Scientist: The target is ThiS from Vibrionaceae, a small sulfur carrier protein, and the binder is a nanobody.

Target sequence: MSTIALMVNDKAMDVPPGISLHALLEQLAMPLQATAVAVNEEIVSRPSWETTVLSDGDRIALFQAIAGG

Starting nanobody: DVQLVESGGGLVQPGGSLRLSCAYSGSSYSLIDVDWYRQAPGKERELVAGIGGSGTRYADSTNYADSVKGRFTISRDSAKNTVYLQMNSLKPEDTAVYYCNALFMRGSTVYAYWGQGTQVTVSS

Co-folded model of the target and the binder:
């Protein structure tokens, strides 16, 4: 019955309570080797995604990495 | 500019150990994290282990592929700008080219870098 609301790159998105950051990124089909993520303006490193549980009102910023030199 | 250099690969007997290094240099960028990937002939590249960079929430957080848990340990020495992968109890199926992949941030831009890879061969 319940959902939580996230802002993903300033777009509203309803997801189940207790969703992990990893699960959100899988739902969005984001590539692991080329994505960086901030939650509430703090970068969450890729190893932490499975253990990062999202809460109602969290602001998610997705960054697609550019190939470095 | 950032450069990543892997080292430490080689030929080892089953049950043996190797320590891989991924040294990153020349960067004024903030390290987000470092992952080790591997690719065996005819297979897709797969994540092996990852570690968070300094200055991130959950710095030094790690994760591991199920196939290597309990055998491999990832660590970071920030003073040396180096990430290590200690590989113990090596098996023939660990044979692959191992690559480090790092994400850095400069301003609001994220950059991804790959090393050229180091060969690990576990020969029965």
């Amino acid at each position: 019955m319940s959902t939580i609301a996230l802002m993903v790159n300033d777009k509203a998105m309803d997801v189940p309570p207790g969703i992990s950051l990893h699960a959100l990124l899988e739902q969005l089909a984001m590539p692991l080797q080329a994505t960086a993520v901030a939650v509430n303006e703090e970068i969450v490193s890729r190893p932490s995604w499975e253990t990062t549980v999202l809460s109602d009102g969290d602001r998610i910023a997705l960054f697609q990495a550019i190939a470095g030199g | 500019d950032v450069q990543l250099v892997e080292s430490g690969g080689g030929l080892v007997q089953p049950g043996g150990s190797l320590r891989l290094s991924c040294a990153y240099s020349g960067s004024s960028y903030s390290l987000i994290d470092v992952d080790w990937y591997r690719q065996a002939p005819g297979k897709e590249r797969e994540l092996v282990a990852g570690i968070g960079g300094s200055g991130t929430r959950y710095a030094d957080s790690t994760n591991y592929a199920d196939s290597v848990k309990g055998r491999f340990t990832i660590s970071r020495d920030s003073a040396k700008n180096t990430v290590y992968l200690q590989m113990n109890s090596l098996k023939p199926e660990d044979t692959a080219v191992y690559y480090c992949n790092a994400l850095f941030m400069r301003g609001s831009t994220v950059y991804a870098y790959w090393g050229q890879g180091t060969q690990v061969t576990v020969s029965s």

Where does it sit?

Colleague: Mainly on two stretches of the target, Glu42 to Ser48 and the tail from Phe63 onward, with further contacts around Gln33 and Ala36. Numbering is sequential along each chain, with no antibody scheme. All structures and binding outcomes here are a model's in silico predictions, not measurements.

Scientist: What does Y111V in CDR3 do?

Colleague: It is predicted to be harmless, with no real gain. Valine packs against the target's Ile66 as tyrosine does, which suggests the aromatic ring is dispensable. The starting design remains the parent sequence.

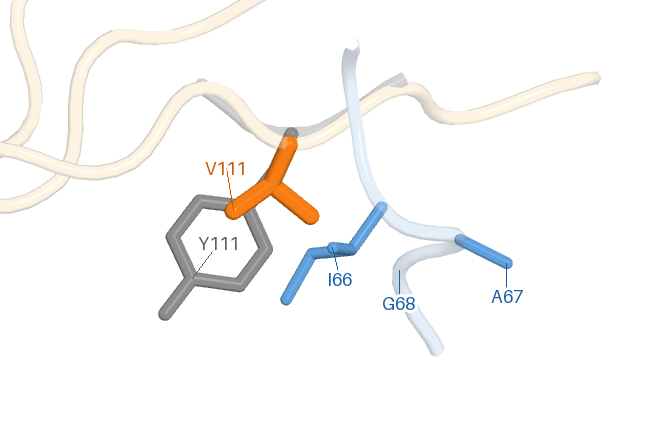
Y111V near the target's Ile66, Ala67 and Gly68, with the old side chain gray, the new one orange and the target blue. The close-ups each come from a single predicted structure, whose polar contacts are dashed; the description keeps to bonds found in a majority of the models.

Scientist: And its neighbor, A112E?

Colleague: That is predicted to stabilize the complex, and it joins the parent sequence. Glutamate keeps alanine's backbone hydrogen bonds with the target's Ile66 and Gly68. Elsewhere, the binder's Ile32 and Leu103 gain packing on the target's Ala36 and Ala34, respectively, while the binder's Asp33 loses its salt bridge to the target's Arg46. These mixed shifts leave the cause unclear.

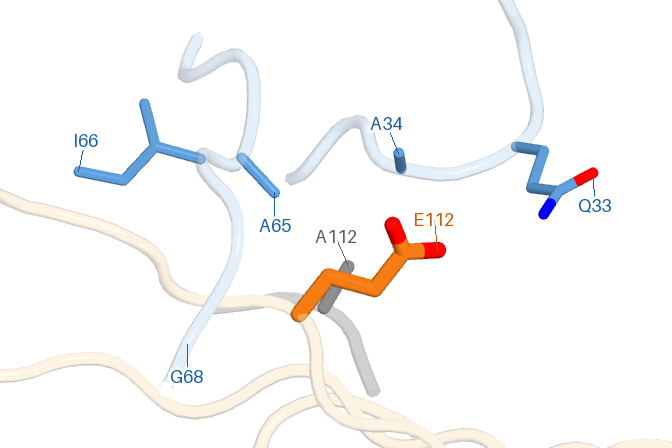
A112E with the target's Gln33, Ala34, Ala65, Ile66 and Gly68.

Scientist: What about D33R in CDR1?

Colleague: Predicted binding is far weaker, so Asp33 stays. Aspartate lies against the target's Ser45 and hydrogen-bonds to the backbone of Arg46. Arginine instead bonds to the target's backbone at Leu32, Gln33 and Thr35, but brings a positive charge close to Arg46. Repulsion probably contributes to the loss.

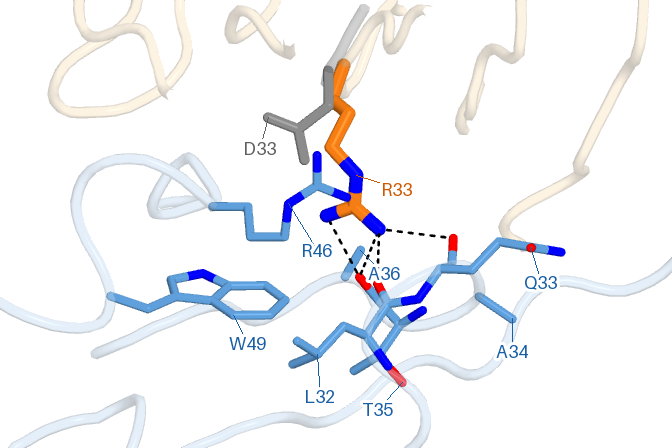
D33R among target residues including Leu32, Gln33, Thr35 and Arg46.

Scientist: How does G55S in CDR2 fare?

Colleague: It scores about level with the parent sequence and is not kept. Glycine has no steady contact, and serine only grazes the target's Ile43, so this position seems peripheral.

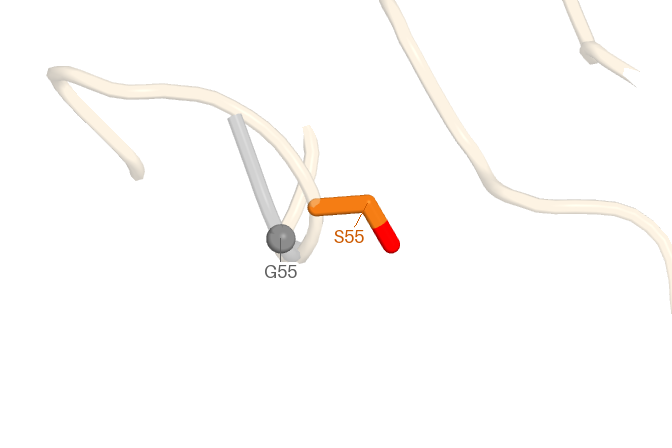
G55S, with no target residue close enough to be drawn.

Scientist: Suppose one step combines D33L, G52E in CDR2, and Y111W.

Colleague: That is predicted to be very harmful, and all three are dropped. The model cannot place this variant reliably, so its contacts are unknown. Leucine removes an acid near the target's Arg46, glutamate adds bulk and charge beside Ser45 and Pro47, and tryptophan enlarges the ring next to Ile66. The blame cannot be assigned to any one.

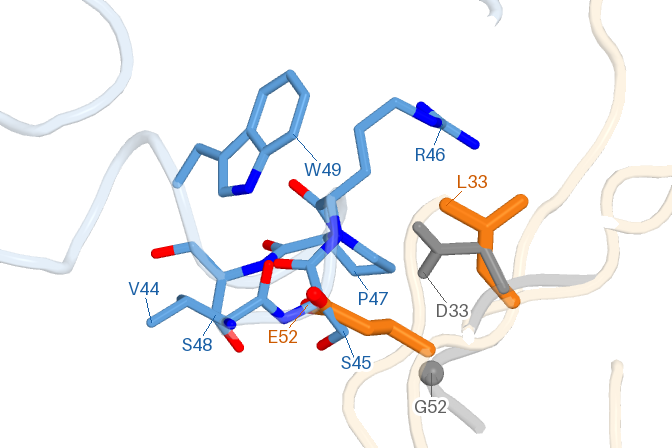
G52E and D33L, laid onto the earlier design's pose, near the target's Ser45, Arg46 and Pro47.

Scientist: And G52P alone?

Colleague: It is predicted to destabilize the complex, so glycine stays. Proline packs on the target's Ser45 and Pro47, which glycine only brushes. However, the binder's Thr56 loses its packing on the target's Ile43, and the binder's Arg57 loses its backbone hydrogen bond to that residue. A rigid proline may bend CDR2 out of its fit.

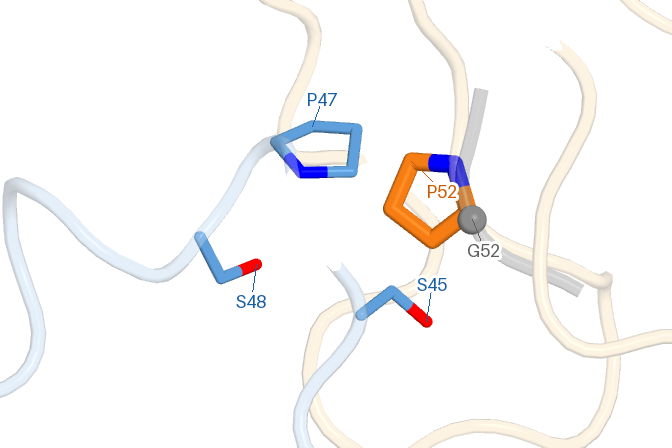
G52P beside the target's Ser45, Pro47 and Ser48.

Scientist: Back in CDR3, what does V110T do?

Colleague: It scores below the parent sequence and is set aside. Valine packs against the target's Ala36, Phe63 and Ala65. Threonine keeps both alanine contacts and the backbone bond to the target's Ile66, but loses Phe63. The two side chains are similar in shape, so the likely problem is a hydroxyl replacing a methyl on a hydrophobic patch.

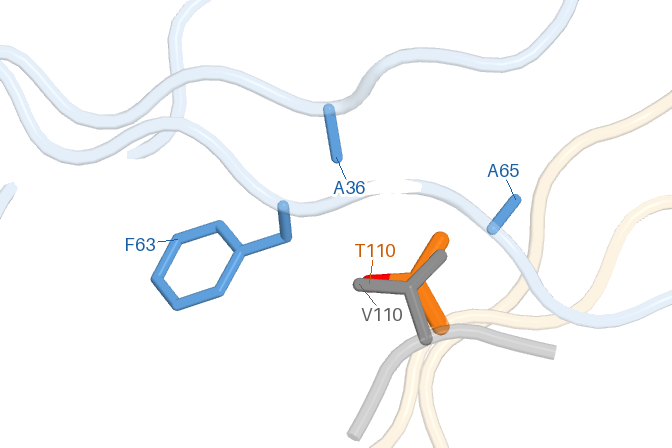
V110T against the target's Ala36, Phe63 and Ala65.

Scientist: What happens with D33E?

Colleague: Predicted binding is stronger, and the substitution is carried forward. Glutamate keeps the hydrogen bond to the backbone of the target's Arg46 and restores the salt bridge, plausibly because its extra methylene gives the acid more reach. The binder's Asn63 also gains a hydrogen bond to Arg46, and its Arg57 now reaches the target's Val39.

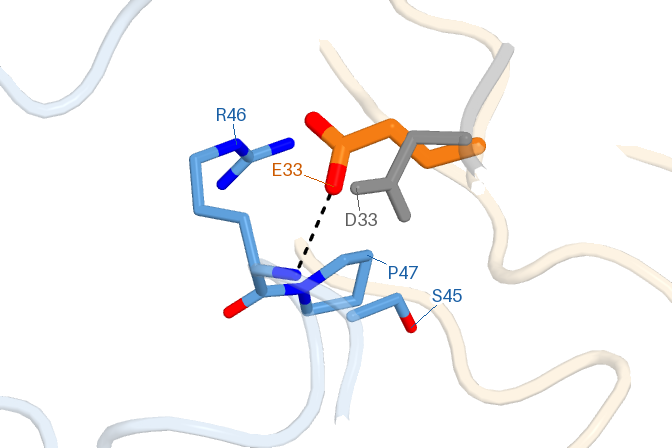
D33E with the target's Ser45, Arg46 and Pro47.

Scientist: Then E33Y?

Colleague: That is predicted to destabilize the complex greatly, so Glu33 stays. Tyrosine packs on the target's Ser45 and Arg46 and hydrogen-bonds to the backbone of its Thr35, but both polar links to Arg46 disappear. Together with the arginine result, this suggests the position needs a compact acid more than a large contact surface.

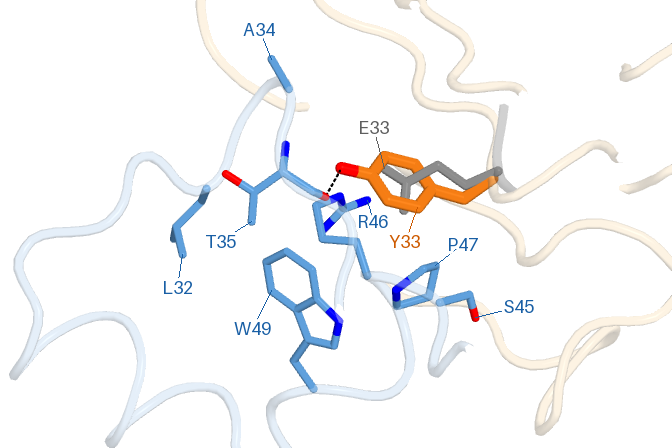
E33Y among target residues including Thr35, Ser45, Arg46 and Pro47.

Scientist: How about R57K in CDR2, together with V110L and Y111I?

Colleague: The combination is predicted to be helpful and becomes the parent sequence. Lysine keeps arginine's salt bridge to the target's Glu42 and backbone bond to Ile43, while giving up Val39 and Val44. Leucine retains valine's contacts and adds the target's Thr35 and Gln64. Isoleucine only skims the tail, where tyrosine packs on Ile66 and Gly68. Leucine's wider coverage is a plausible source of the gain, but this step does not isolate it.

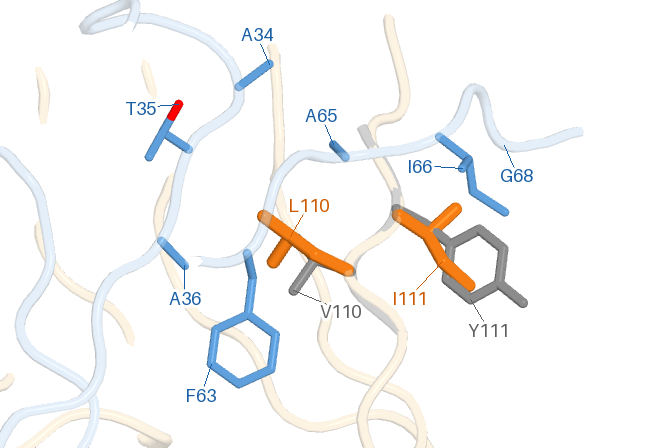
V110L and Y111I with target residues including Thr35, Ala36, Phe63 and Ile66.

Scientist: What of Y58L in CDR2, with S108F and L110Y in CDR3?

Colleague: This scores far below the parent sequence, and none is kept. No dependable pose emerges. In the parent sequence, Tyr58 rests on the target's Val44 and Ser48, Ser108 lightly touches Phe63, and Leu110 covers the hydrophobic patch. Losing one ring could cost packing, and adding two could crowd the area around Phe63, but the effects cannot be separated.

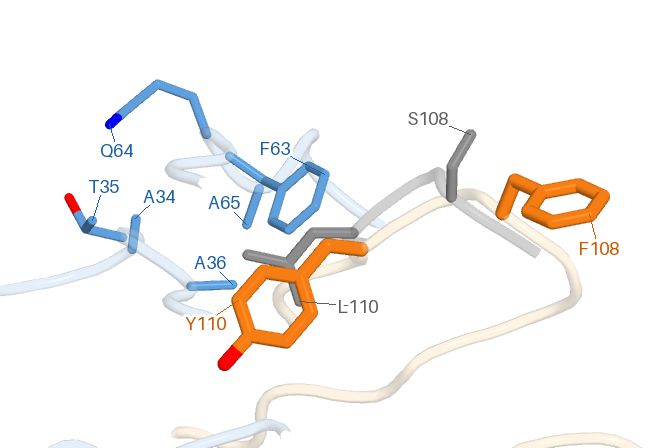
L110Y and S108F near target residues including Ala36, Phe63 and Ala65.

Scientist: What does E112D do?

Colleague: It is predicted to be harmful, so glutamate remains. Aspartate preserves the backbone bonds to the target's Ile66 and Gly68 and even adds packing on Ala65. The contacts do not explain the loss, though negative charge alone seems insufficient to account for glutamate's advantage.

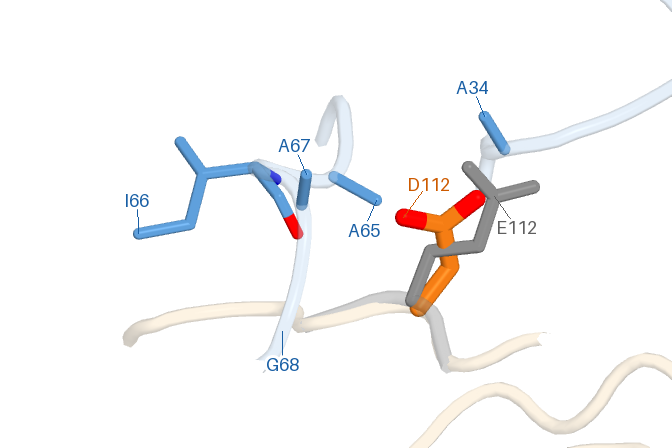
E112D beside the target's Ala34 and Ala65 through Gly68.

Scientist: And Y113R, at the end of CDR3?

Colleague: Predicted binding weakens, and the substitution is dropped. Tyrosine packs on the target's Gly68, whereas arginine finds no lasting contact. The binder's Thr109 and Glu112 also lose contacts with the target's Ile66, and its Asp1 loses a hydrogen bond to the target's Gly69. Glycine leaves the backbone exposed, and a flat ring may be well suited to lie against it.

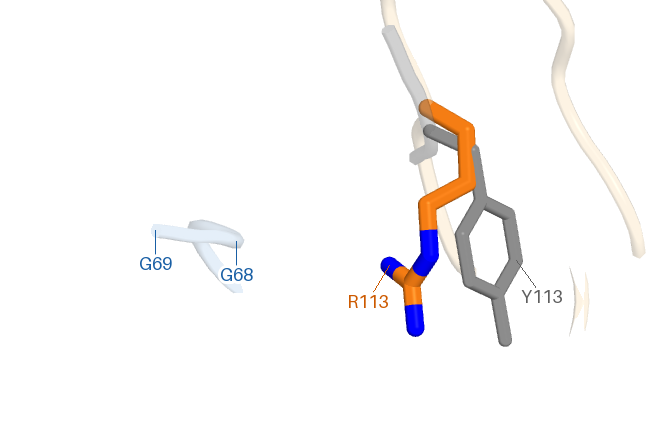
Y113R near the target's Gly68 and Gly69.

Scientist: What about Y113T?

Colleague: It also scores below the parent sequence, so Tyr113 stays. Threonine makes no steady contact, and the binder's Asp1 again loses its bond to the target's Gly69. Since a long charged residue and a short neutral one both fall behind, the missing ring is the likelier explanation.

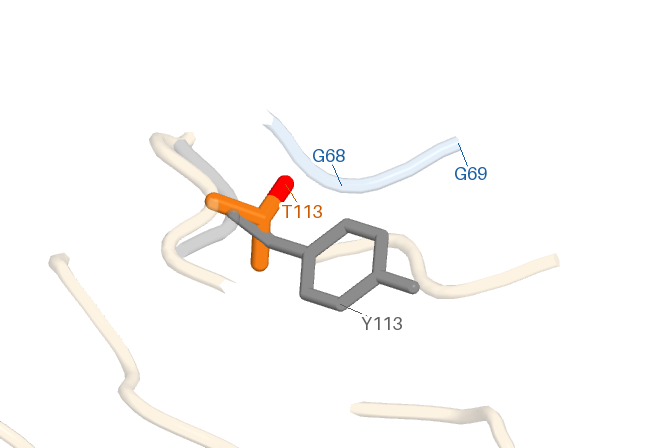
Y113T near the target's Gly68 and Gly69.

Scientist: In CDR1, how does I32L do?

Colleague: It is predicted to destabilize the complex and is not adopted. Both isomers pack on the target's Ile43, so the contacts offer no explanation. Isoleucine's branch near the backbone may suit the loop's shape better.

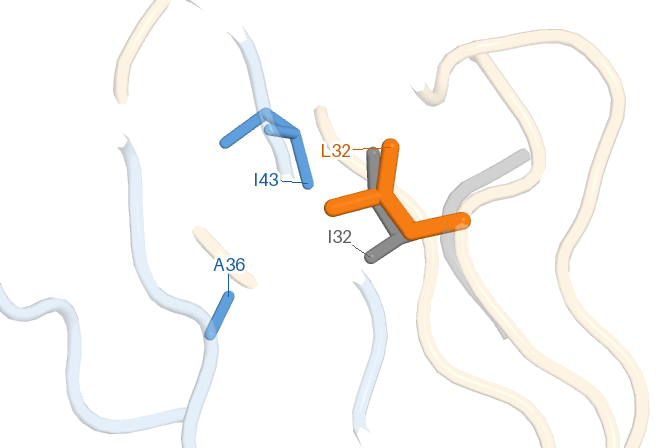
I32L with the target's Ala36 and Ile43.

Scientist: And L103S in CDR3?

Colleague: Predicted binding is much weaker, so leucine is retained. It packs on the target's Ala34, while serine makes no steady contact, and the binder's Asp1 loses its hold on the target's Gly69. A small polar residue probably leaves a gap where leucine's hydrophobic bulk supports the interface.

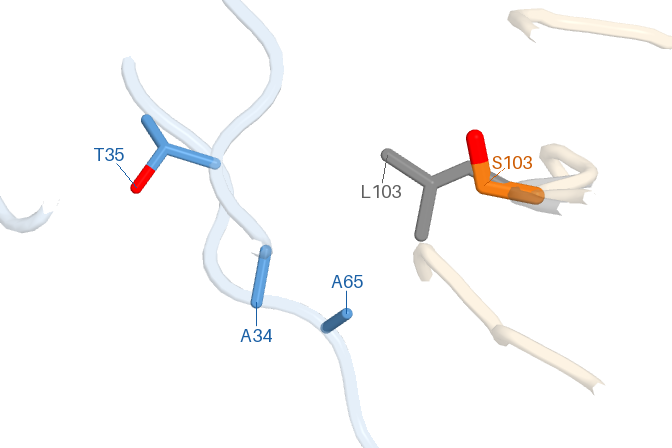
L103S near the target's Ala34, Thr35 and Ala65.

Scientist: Which design is best overall?

Colleague: The one carrying D33E, R57K, V110L, Y111I and A112E. It scores far above the start, and its predicted interface is confident.

Final nanobody: DVQLVESGGGLVQPGGSLRLSCAYSGSSYSLIEVDWYRQAPGKERELVAGIGGSGTKYADSTNYADSVKGRFTISRDSAKNTVYLQMNSLKPEDTAVYYCNALFMRGSTLIEYWGQGTQVTVSS

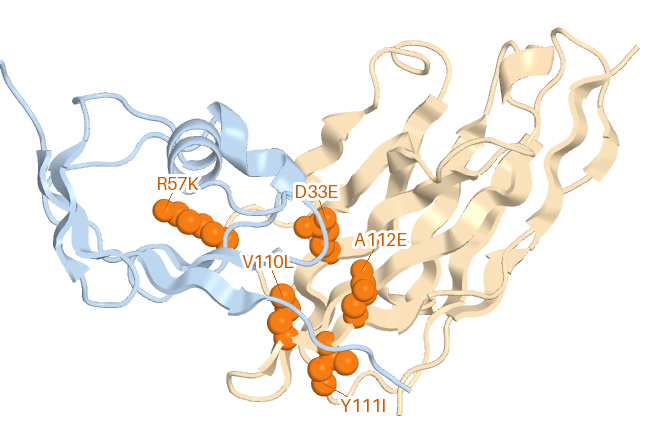
The whole final complex, with the target pale blue, the binder pale orange and side chains that differ from the start as orange spheres.

Scientist: So what does this target want from a binder?

Colleague: The predictions favor acids facing the target's Arg46: glutamate at binder position 33, alongside Asp35, which no step varies. Binder position 57 pairs a positive charge with the target's Glu42 and a backbone bond with its Ile43.

Around the target's Ala34, Ala36 and Phe63, they favor aliphatic side chains, with leucine at binder position 103 and leucine or valine at 110. The target's tail is held by backbone bonds from binder positions 110 and 112, the latter best as glutamate, and by the ring of the binder's Tyr113. Isoleucine is preferred at binder position 32, while 55 and 111 tolerate some change.

On the binder, the predictions argue against arginine or tyrosine at 33, proline at 52, small polar residues at 103 or 110, shortening the acid at 112, and removing the ring at 113.